# Antibody design against GD24071

The target is GD24071 from Cyclorrhapha, possibly a single domain of it: MQNASQNYFQRLKRRMTRLFVTTRWDDTIKRLMGTIERLGGYTCKFGDDGVVTVSTVDRNKLRLVFKAHIIEMDGKILVDCRLSKGCGLEFKRRFIKIKNALEDIVLKGPTTWPIAIATNSVP

The starting antibody Fv, numbered sequentially along VH and along VL: VH: QVQLQQSGSELVRPGASVKLSCKASGYTFTSHFMHWVKQRPGQGLEWIGTILPGRGFTYYDEKFKNKATLTVDTSSSTAFMQLSSLTSEDSAVYFCTRLVYTSDGKQYFDYWGQGTLVTVSA VL: QAVVTQESALTTSPGETVTLTCRSSTGAVADRHFVNWVQEKPDHFFTGLIGDTNYRVPGVPARFSGSLIGHKAALTITGAQTEDESVYFCALMRGFDIVFGGGTKLTVL

A model of the two together, with the target as the first chain:
């Protein structure tokens, strides 16, 4: 479990598309899907596995699929978005738009994601 | 053999409440969405809402948010819908139905209960 | 306030191909609507036929197929049989909301 050095690079990449939020688990799901619907151009569903699956077609007419896992951690709710198919840069662009539209529920700490990555030594 | 067995017909007065049941068998009750649907003659089908029993997730159509309450009893594999403040507009047949979500993201209704007739009469 | 519209009634004959349609008041029907088709037989005997536009529910006869045609969803019965005389509902999904059509009564003579 704690031998993260082998997967350190992969774990850091995934952390760039994570949000802690102030809303309860069920409200977070409803808010996320409502936001994605309002942004438009997405196919979005919430499965019985508790995963929100989002798909679209990127600027290059290629399929883009990512999954949001809504995880309860230490009294907080984590939205962990992971690319399933498609271009990583296009995924990150879409994630940023979604994060900005959810800004009112995002937990704002002393360390933002870019700062946390820049200041984090090897754990 | 998946089965959804609904409770019997209800004759109720305006202003009262009623609680309908849907007993599931033949599958893992906690792992599938259960949906509720209203059918009035000439009105087609109206979706009421859904519940995911394992997590207690509920979502309602806007028209039913203040009318219907979905609950479950996981020990008996039974879903419930309570209808409150009944009026003649609530007279209908009510169905429970299972939505299946495959591993590759397909979703479909498959099994439906036999329906419960609710008649609201002064 | 999406309204989902279907033909109220259609008539066909055994062996014929018939297509039922499903349209939305808010725009073209697309894959993002995860169209479902459901069959109702007397008395209130419902079964699922199609999900996700064209995915046949396990156990449904191969003569039933789903598609998108133009701006509408379509249910096609290739080689209709007398037991296909039923009411057919489509459903469109939007976010968590599901909107059913009014139903098409299919008569097989």
């Amino acid at each position: 479990m704690q031998n993260a050095s082998q997967n350190y690079f992969q774990r850091l990449k995934r952390r760039m598309t994570r949000l802690f939020v102030t809303t309860r688990w069920d409200d977070t799901i409803k808010r996320l899907m409502g936001t994605i619907e309002r942004l438009g151009g997405y196919t979005c569903k919430f499965g019985d596995d508790g995963v929100v699956t989002v798909s679209t077609v990127d600027r290059n007419k290629l399929r883009l699929v990512f999954k949001a896992h809504i995880i309860e951690m230490d009294g907080k709710i984590l939205v962990d978005c992971r690319l399933s198919k498609g271009c990583g840069l296009e995924f990150k662009r879409r994630f940023i738009k979604i994060k900005n539209a959810l800004e009112d529920i995002v937990l704002k700490g002393p360390t933002t994601w870019p700062i946390a990555i820049a200041t984090n030594s090897v754990p | 053999q998946v089965q959804l067995q609904q409770s019997g017909s209800e004759l109720v007065r305006p202003g009262a409440s009623v609680k309908l049941s849907c007993k599931a068998s033949g599958y893992t009750f906690t792992s599938h969405f259960m949906h509720w649907v209203k059918q009035r003659p000439g009105q087609g089908l109206e979706w009421i809402g859904t519940i995911l029993p394992g997590r207690g997730f509920t979502y309602y159509d806007e028209k039913f948010k203040n009318k219907a309450t979905l609950t479950v009893d996981t020990s008996s594999s039974t879903a419930f819908m309570q209808l409150s403040s009944l009026t003649s507009e609530d007279s209908a047949v009510y169905f429970c139905t299972r939505l299946v979500y495959t591993s590759d993201g397909k979703q479909y209704f498959d099994y439906w209960g036999q329906g419960t007739l609710v008649t609201v009469s002064a | 306030q999406a309204v989902v519209t279907q033909e109220s009634a259609l008539t066909t004959s055994p062996g014929e191909t018939v297509t039922l349609t499903c349209r939305s008041s808010t725009g073209a029907v697309a894959d993002r609507h995860f169209v479902n088709w459901v069959q109702e037989k007397p008395d209130h005997f419902f079964t699922g036929l199609i999900g996700d536009t064209n995915y046949r529910v396990p156990g449904v006869p191969a003569r039933f197929s789903g598609s998108l045609i133009g701006h509408k969803a379509a249910l096609t019965i290739t080689g209709a049989q007398t037991e296909d005389e039923s009411v057919y509902f489509c459903a469109l999904m939007r976010g968590f909301d599901i909107v059913f059509g009014g139903g098409t009564k299919l008569t097989v003579l």

Every structure and binding effect here comes from a computer prediction, and none has been measured.

## CDR-H2 and the target's Asp48

Candidate 1 makes the swap VH Leu52Arg in the starting design, our first baseline. Leu52, in CDR-H2, rests against target Asp48. Does the variant gain or lose predicted affinity?

Result: It loses a great deal, and no reliable binding arrangement emerges. Arginine beside aspartate looks attractive, but a long, charged side chain may fit poorly where compact leucine sits.

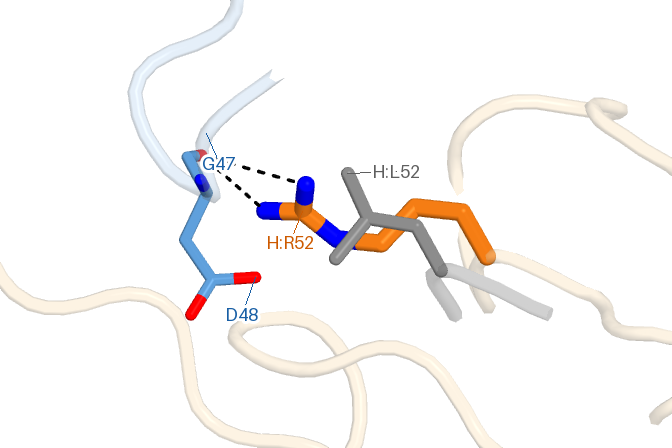
VH Leu52Arg near target Gly47 and Asp48, with the old side chain in gray, the new one in orange and target residues in blue. These views use one predicted model apiece and draw its polar contacts as dashes; some don't hold up in repeat predictions, and the text doesn't count them.

Candidate 2 pairs VH Leu52Arg with VL Phe96Leu. Phe96, in CDR-L3, touches the target's helical Ile29, Lys30 and Met33 and its strand residue Phe46. Can this pair be regarded as beneficial?

Result: No, it is predicted to be highly detrimental, leaving the antibody's placement uncertain. Arg52 alone does the same, so we learn little about Leu96.

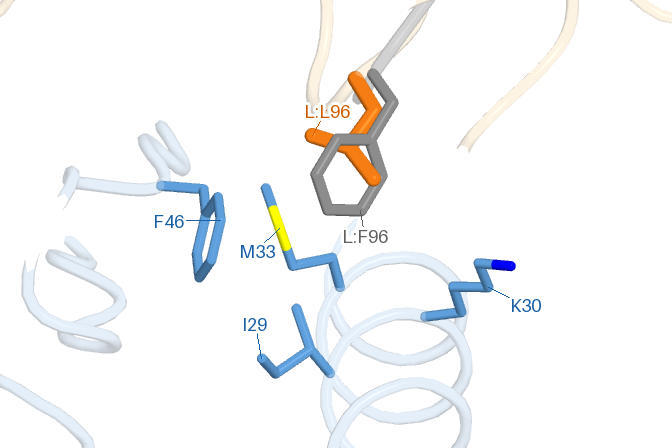
VL Phe96Leu with target Ile29, Lys30, Met33 and Phe46.

Candidate 3 combines VH Leu52Arg, again beside target Asp48, with VL Tyr55His. Tyr55, in CDR-L2, has no consistent contact with the target. What is the impact on binding strength?

Result: Predicted strength drops sharply, with no dependable model of the complex. Arg52 is again the likely cause, and the baseline stands.

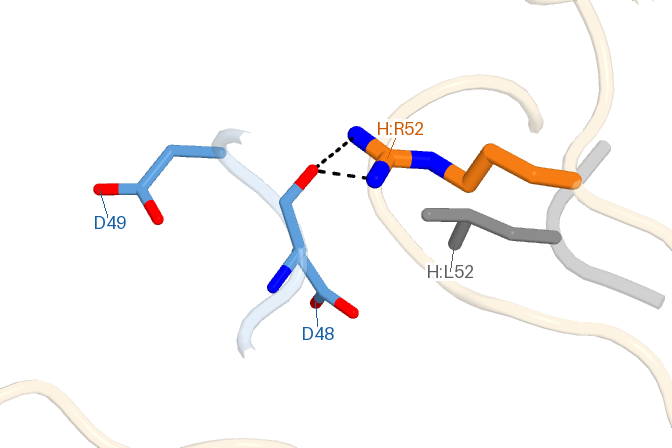
VH Leu52Arg with target Asp48 and Asp49.

## CDR-L3 and the target's helix and strand

Candidate 4 carries VH Tyr101Arg and VL Phe96Glu. Tyr101, in CDR-H3, lies against target Lys45, Gly47 and Asp48, while Phe96 covers the largely hydrophobic patch around Met33 and Phe46. Is this pair likely to strengthen binding?

Result: No, it probably weakens binding greatly, and the prediction settles on no clear arrangement. Burying glutamate against nonpolar residues should be costly, and arginine could repel Lys45. Either swap might be responsible.

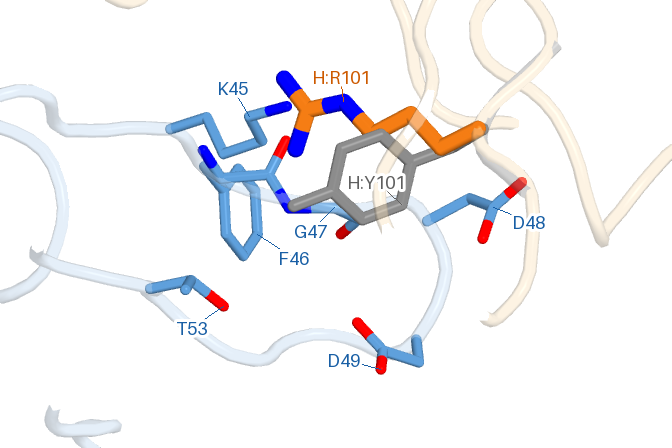
VH Tyr101Arg laid onto the baseline's pose, with target Lys45, Phe46, Gly47, Asp48, Asp49 and Thr53.

Candidate 5 makes VH Thr58Trp and VL Phe96Ile. The backbone of Thr58, in CDR-H2, hydrogen-bonds to target Lys30, which Phe96 also touches. Should this be considered a gain-of-binding variant?

Result: No, it loses much of its predicted binding and cannot be placed with confidence. Bulky tryptophan may crowd its loop, or isoleucine, which branches close to the backbone, may fit the patch badly. The two effects cannot be separated.

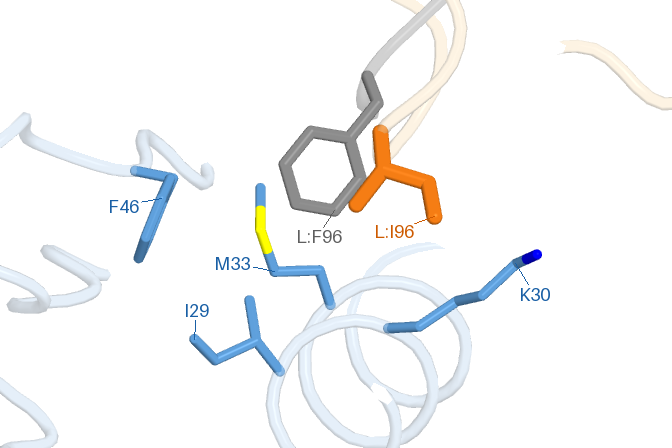
VL Phe96Ile with target Ile29, Lys30, Met33 and Phe46.

Candidate 6 joins VL Tyr55His, at a position with no lasting target contact, to VL Phe96Leu, on the hydrophobic patch. What consequence does this have for binding?

Result: Predicted binding becomes much stronger, and both swaps enter the baseline. Leu96 keeps target Lys30, Met33 and Phe46 but leaves Ile29, while His55 makes no consistent contact. Elsewhere, VH Arg55 gains a hydrogen bond to the backbone of target Asp49 and a contact with Gly50. A smaller hydrophobic residue at 96 may let the antibody seat differently, although neither swap can be credited alone.

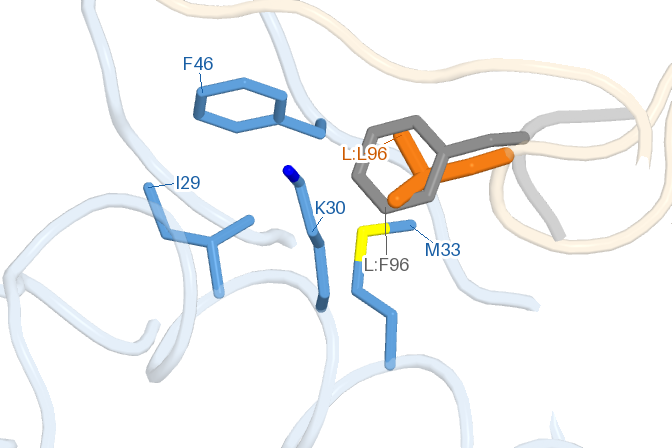
VL Phe96Leu with target Ile29, Lys30, Met33 and Phe46.

Candidate 7 introduces VH Phe33Gln and VL Arg94Ser. Phe33, in CDR-H1, covers target Phe46, Gly47 and Asp48, and Arg94, in CDR-L3, forms a salt bridge with target Glu37. Does the variant gain or lose predicted affinity?

Result: It loses affinity and is set aside. Gln33 hydrogen-bonds to the Phe46 backbone, Ser94 hydrogen-bonds to Glu37, and VH Leu52 now reaches Phe46. However, VH Arg55 lets go of Asp49 and Gly50. The new hydrogen bonds apparently do not repay the loss of an aromatic surface and a charge pair.

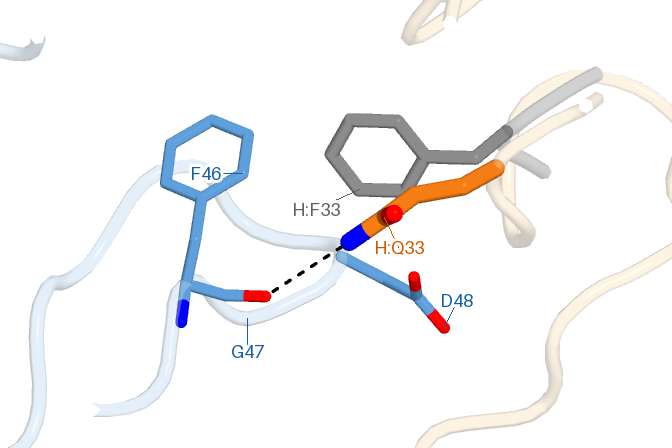
VH Phe33Gln with target Phe46, Gly47 and Asp48.

## Along the CDR-H2 loop

Candidate 8 tries VH Leu52Arg on the updated baseline, where Leu52 still meets target Asp48. Can the swap be regarded as beneficial here?

Result: No, it is again predicted to be very detrimental, with no trustworthy placement. The VL changes evidently do not ease the fit of arginine.

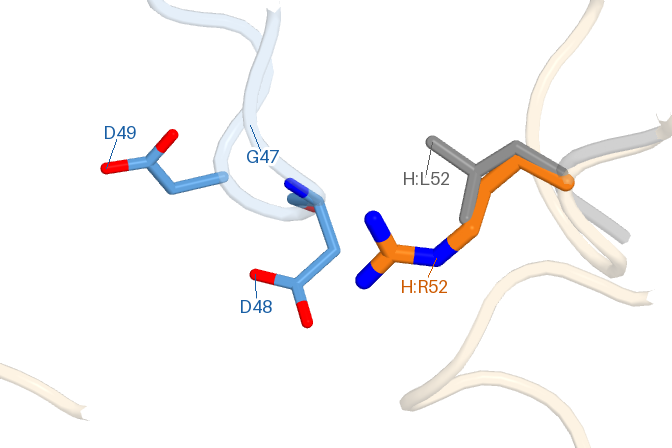
VH Leu52Arg laid onto the baseline's pose, with target Gly47, Asp48 and Asp49.

Candidate 9 couples VH Leu52Arg with VL Leu96Val. Leu52 adjoins target Asp48, and Leu96 touches Lys30, Met33 and Phe46. What is the impact on binding strength?

Result: Predicted strength falls steeply, and the complex is poorly defined. Valine may be too short for the patch, but Arg52 is enough to account for the loss.

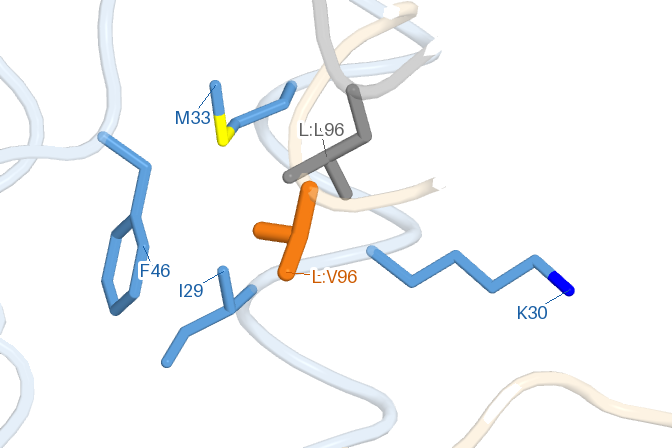
VL Leu96Val with target Ile29, Lys30, Met33 and Phe46.

Candidate 10 makes only VH Thr58Gln, at the residue whose backbone bonds to target Lys30. Is it likely to strengthen binding?

Result: No, it is predicted to be about neutral, so the baseline keeps threonine. Gln58 makes the same hydrogen bond. A backbone contact can survive a side-chain change, presumably provided the loop keeps its shape.

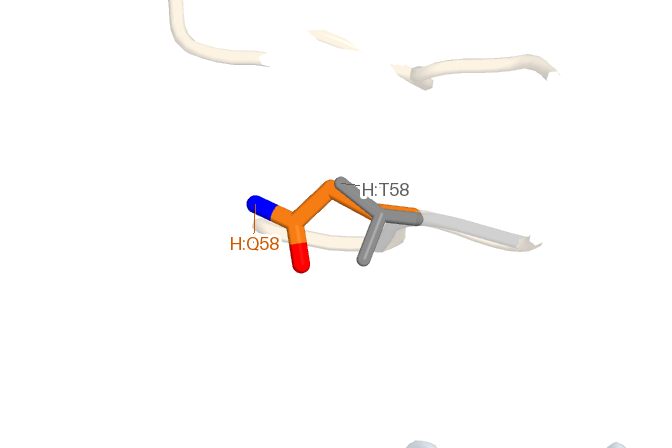
VH Thr58Gln, with no target residue close enough to be drawn.

Candidate 11 is VH Arg55Ser. In the baseline, Arg55 lies against target Trp25, Asp49 and Gly50 and hydrogen-bonds to the Asp49 backbone. Should this be considered a gain-of-binding variant?

Result: No, predicted binding suffers badly, and no convincing arrangement remains. Serine probably lacks the reach to span Trp25 and the acidic loop, and it gives up a positive charge suited to that loop.

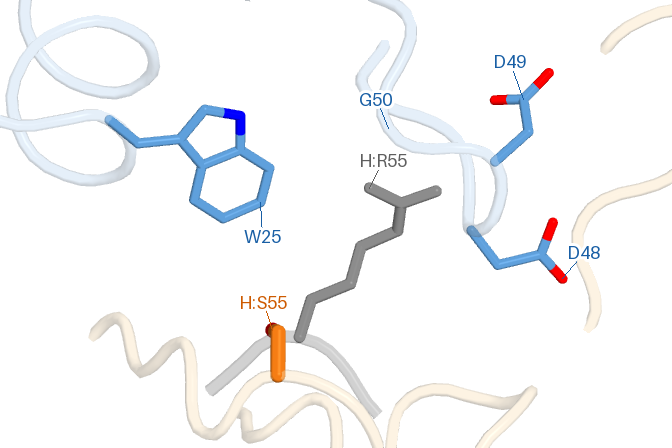
VH Arg55Ser laid onto the baseline's pose, with target Trp25, Asp48, Asp49 and Gly50.

## The target's strand and acidic loop

Candidate 12 makes VL Arg32Lys and VL Leu96Phe. Arg32, in CDR-L1, contacts target Thr43, and Leu96 sits on Lys30, Met33 and Phe46. What consequence does this have for binding?

Result: Predicted binding becomes weaker, so neither swap is kept. Lys32 only grazes Thr43. Phe96 regains Ile29, but VH Arg55 loses Asp49 and Gly50. This reverses the contact changes of candidate 6 and supports a preference for leucine at 96, though Lys32 may share the blame.

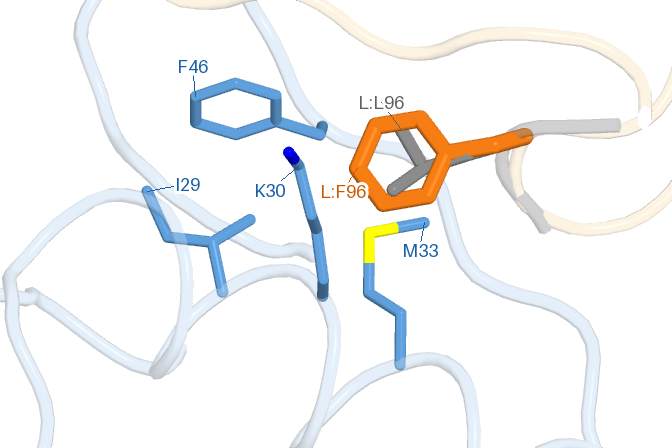
VL Leu96Phe with target Ile29, Lys30, Met33 and Phe46.

Candidate 13 makes VH Lys106His in CDR-H3, where the lysine has no regular contact with the target. Does the variant gain or lose predicted affinity?

Result: It gains affinity and becomes the baseline. His106 just brushes target Lys45, and neighboring VH Gln107 now rests against that lysine. Meanwhile VH Arg55 loses Gly50, VH Tyr101 loses Asp48, and VL Arg32 loses Thr43. The contacts alone do not explain the gain, but replacing a positive charge with mostly neutral histidine may relieve repulsion from Lys45.

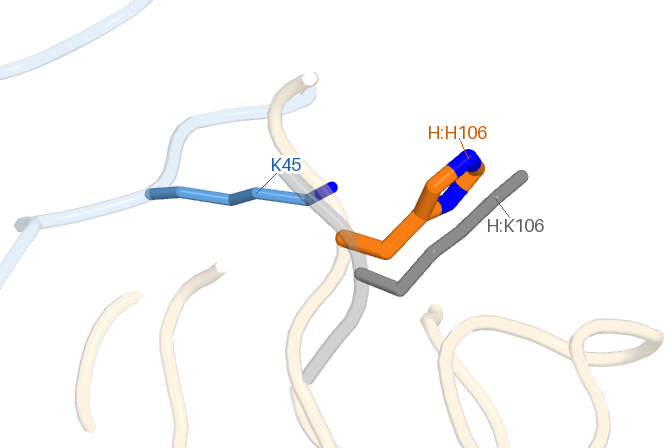
VH Lys106His with target Lys45.

Candidate 14 combines VH Leu52Arg and VH Gly54Arg in CDR-H2. Leu52 touches target Asp48, while Gly54 makes no persistent contact. Can this pair be regarded as beneficial?

Result: No, it is predicted to be detrimental and is dropped, although this time the complex stays defined. Arg52 hydrogen-bonds to the backbone of target Gly47, Arg54 meets Asp49, and VH Phe33 loses Asp48. Neither arginine forms a salt bridge, so their bulk may disturb the fit without much electrostatic return.

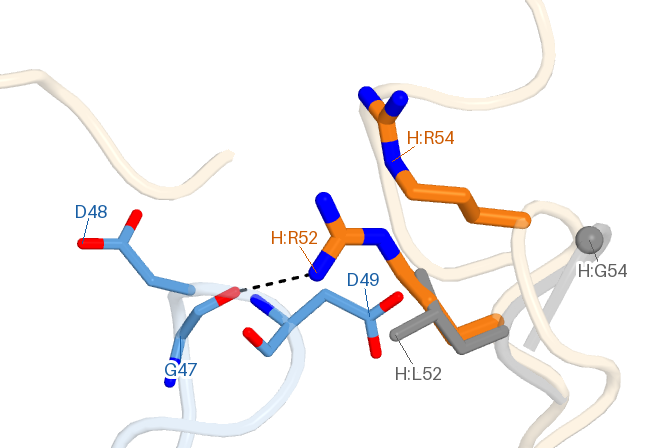
VH Leu52Arg and Gly54Arg with target Gly47, Asp48 and Asp49.

## What the target wants

The best design is candidate 13, carrying VH Lys106His, VL Tyr55His and VL Phe96Leu. Its interface is confidently modelled, and its predicted binding is far better than the starting design's.

Its sequence: VH: QVQLQQSGSELVRPGASVKLSCKASGYTFTSHFMHWVKQRPGQGLEWIGTILPGRGFTYYDEKFKNKATLTVDTSSSTAFMQLSSLTSEDSAVYFCTRLVYTSDGHQYFDYWGQGTLVTVSA VL: QAVVTQESALTTSPGETVTLTCRSSTGAVADRHFVNWVQEKPDHFFTGLIGDTNHRVPGVPARFSGSLIGHKAALTITGAQTEDESVYFCALMRGLDIVFGGGTKLTVL

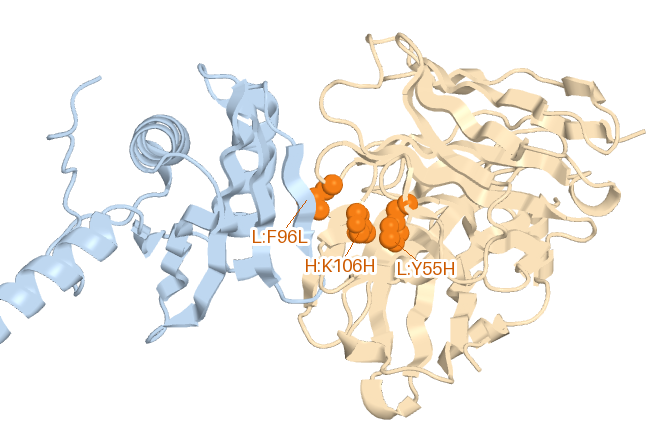
The final complex, with the target in pale blue, the antibody in pale orange and the side chains that differ from the start as orange spheres.

The predictions favor hydrophobic cover over the target's helix and adjoining strand. VH Phe57 spans Trp25, Asp26, Ile29, Lys30 and Phe46, and VH Tyr59 lies on Lys30, though neither is varied here. VH Phe33 covers Phe46 through Asp48. At VL 96, leucine appears preferable to phenylalanine, but it is only tested alongside other swaps.

Around this core, the predictions favor carefully placed charges. VH Arg55 reaches Trp25 and the Asp49 backbone, and VL Arg94 pairs with Glu37. Target Lys45 is held by a salt bridge from VL Asp52, the backbone of VH Gly105, and the side chains of VH Tyr101, VH Gln107 and VL Phe34. Nearby, histidine suits VH 106 better than lysine. VH 58 binds through its backbone and accepts threonine or glutamine.

The predictions argue most clearly against shortening VH Arg55 to serine and against arginine in place of compact VH Leu52, even with target Asp48 next door. Less conclusively, they discourage replacing the aromatics at VH 33 and 101 or the hydrophobic residue at VL 96 with polar or charged side chains.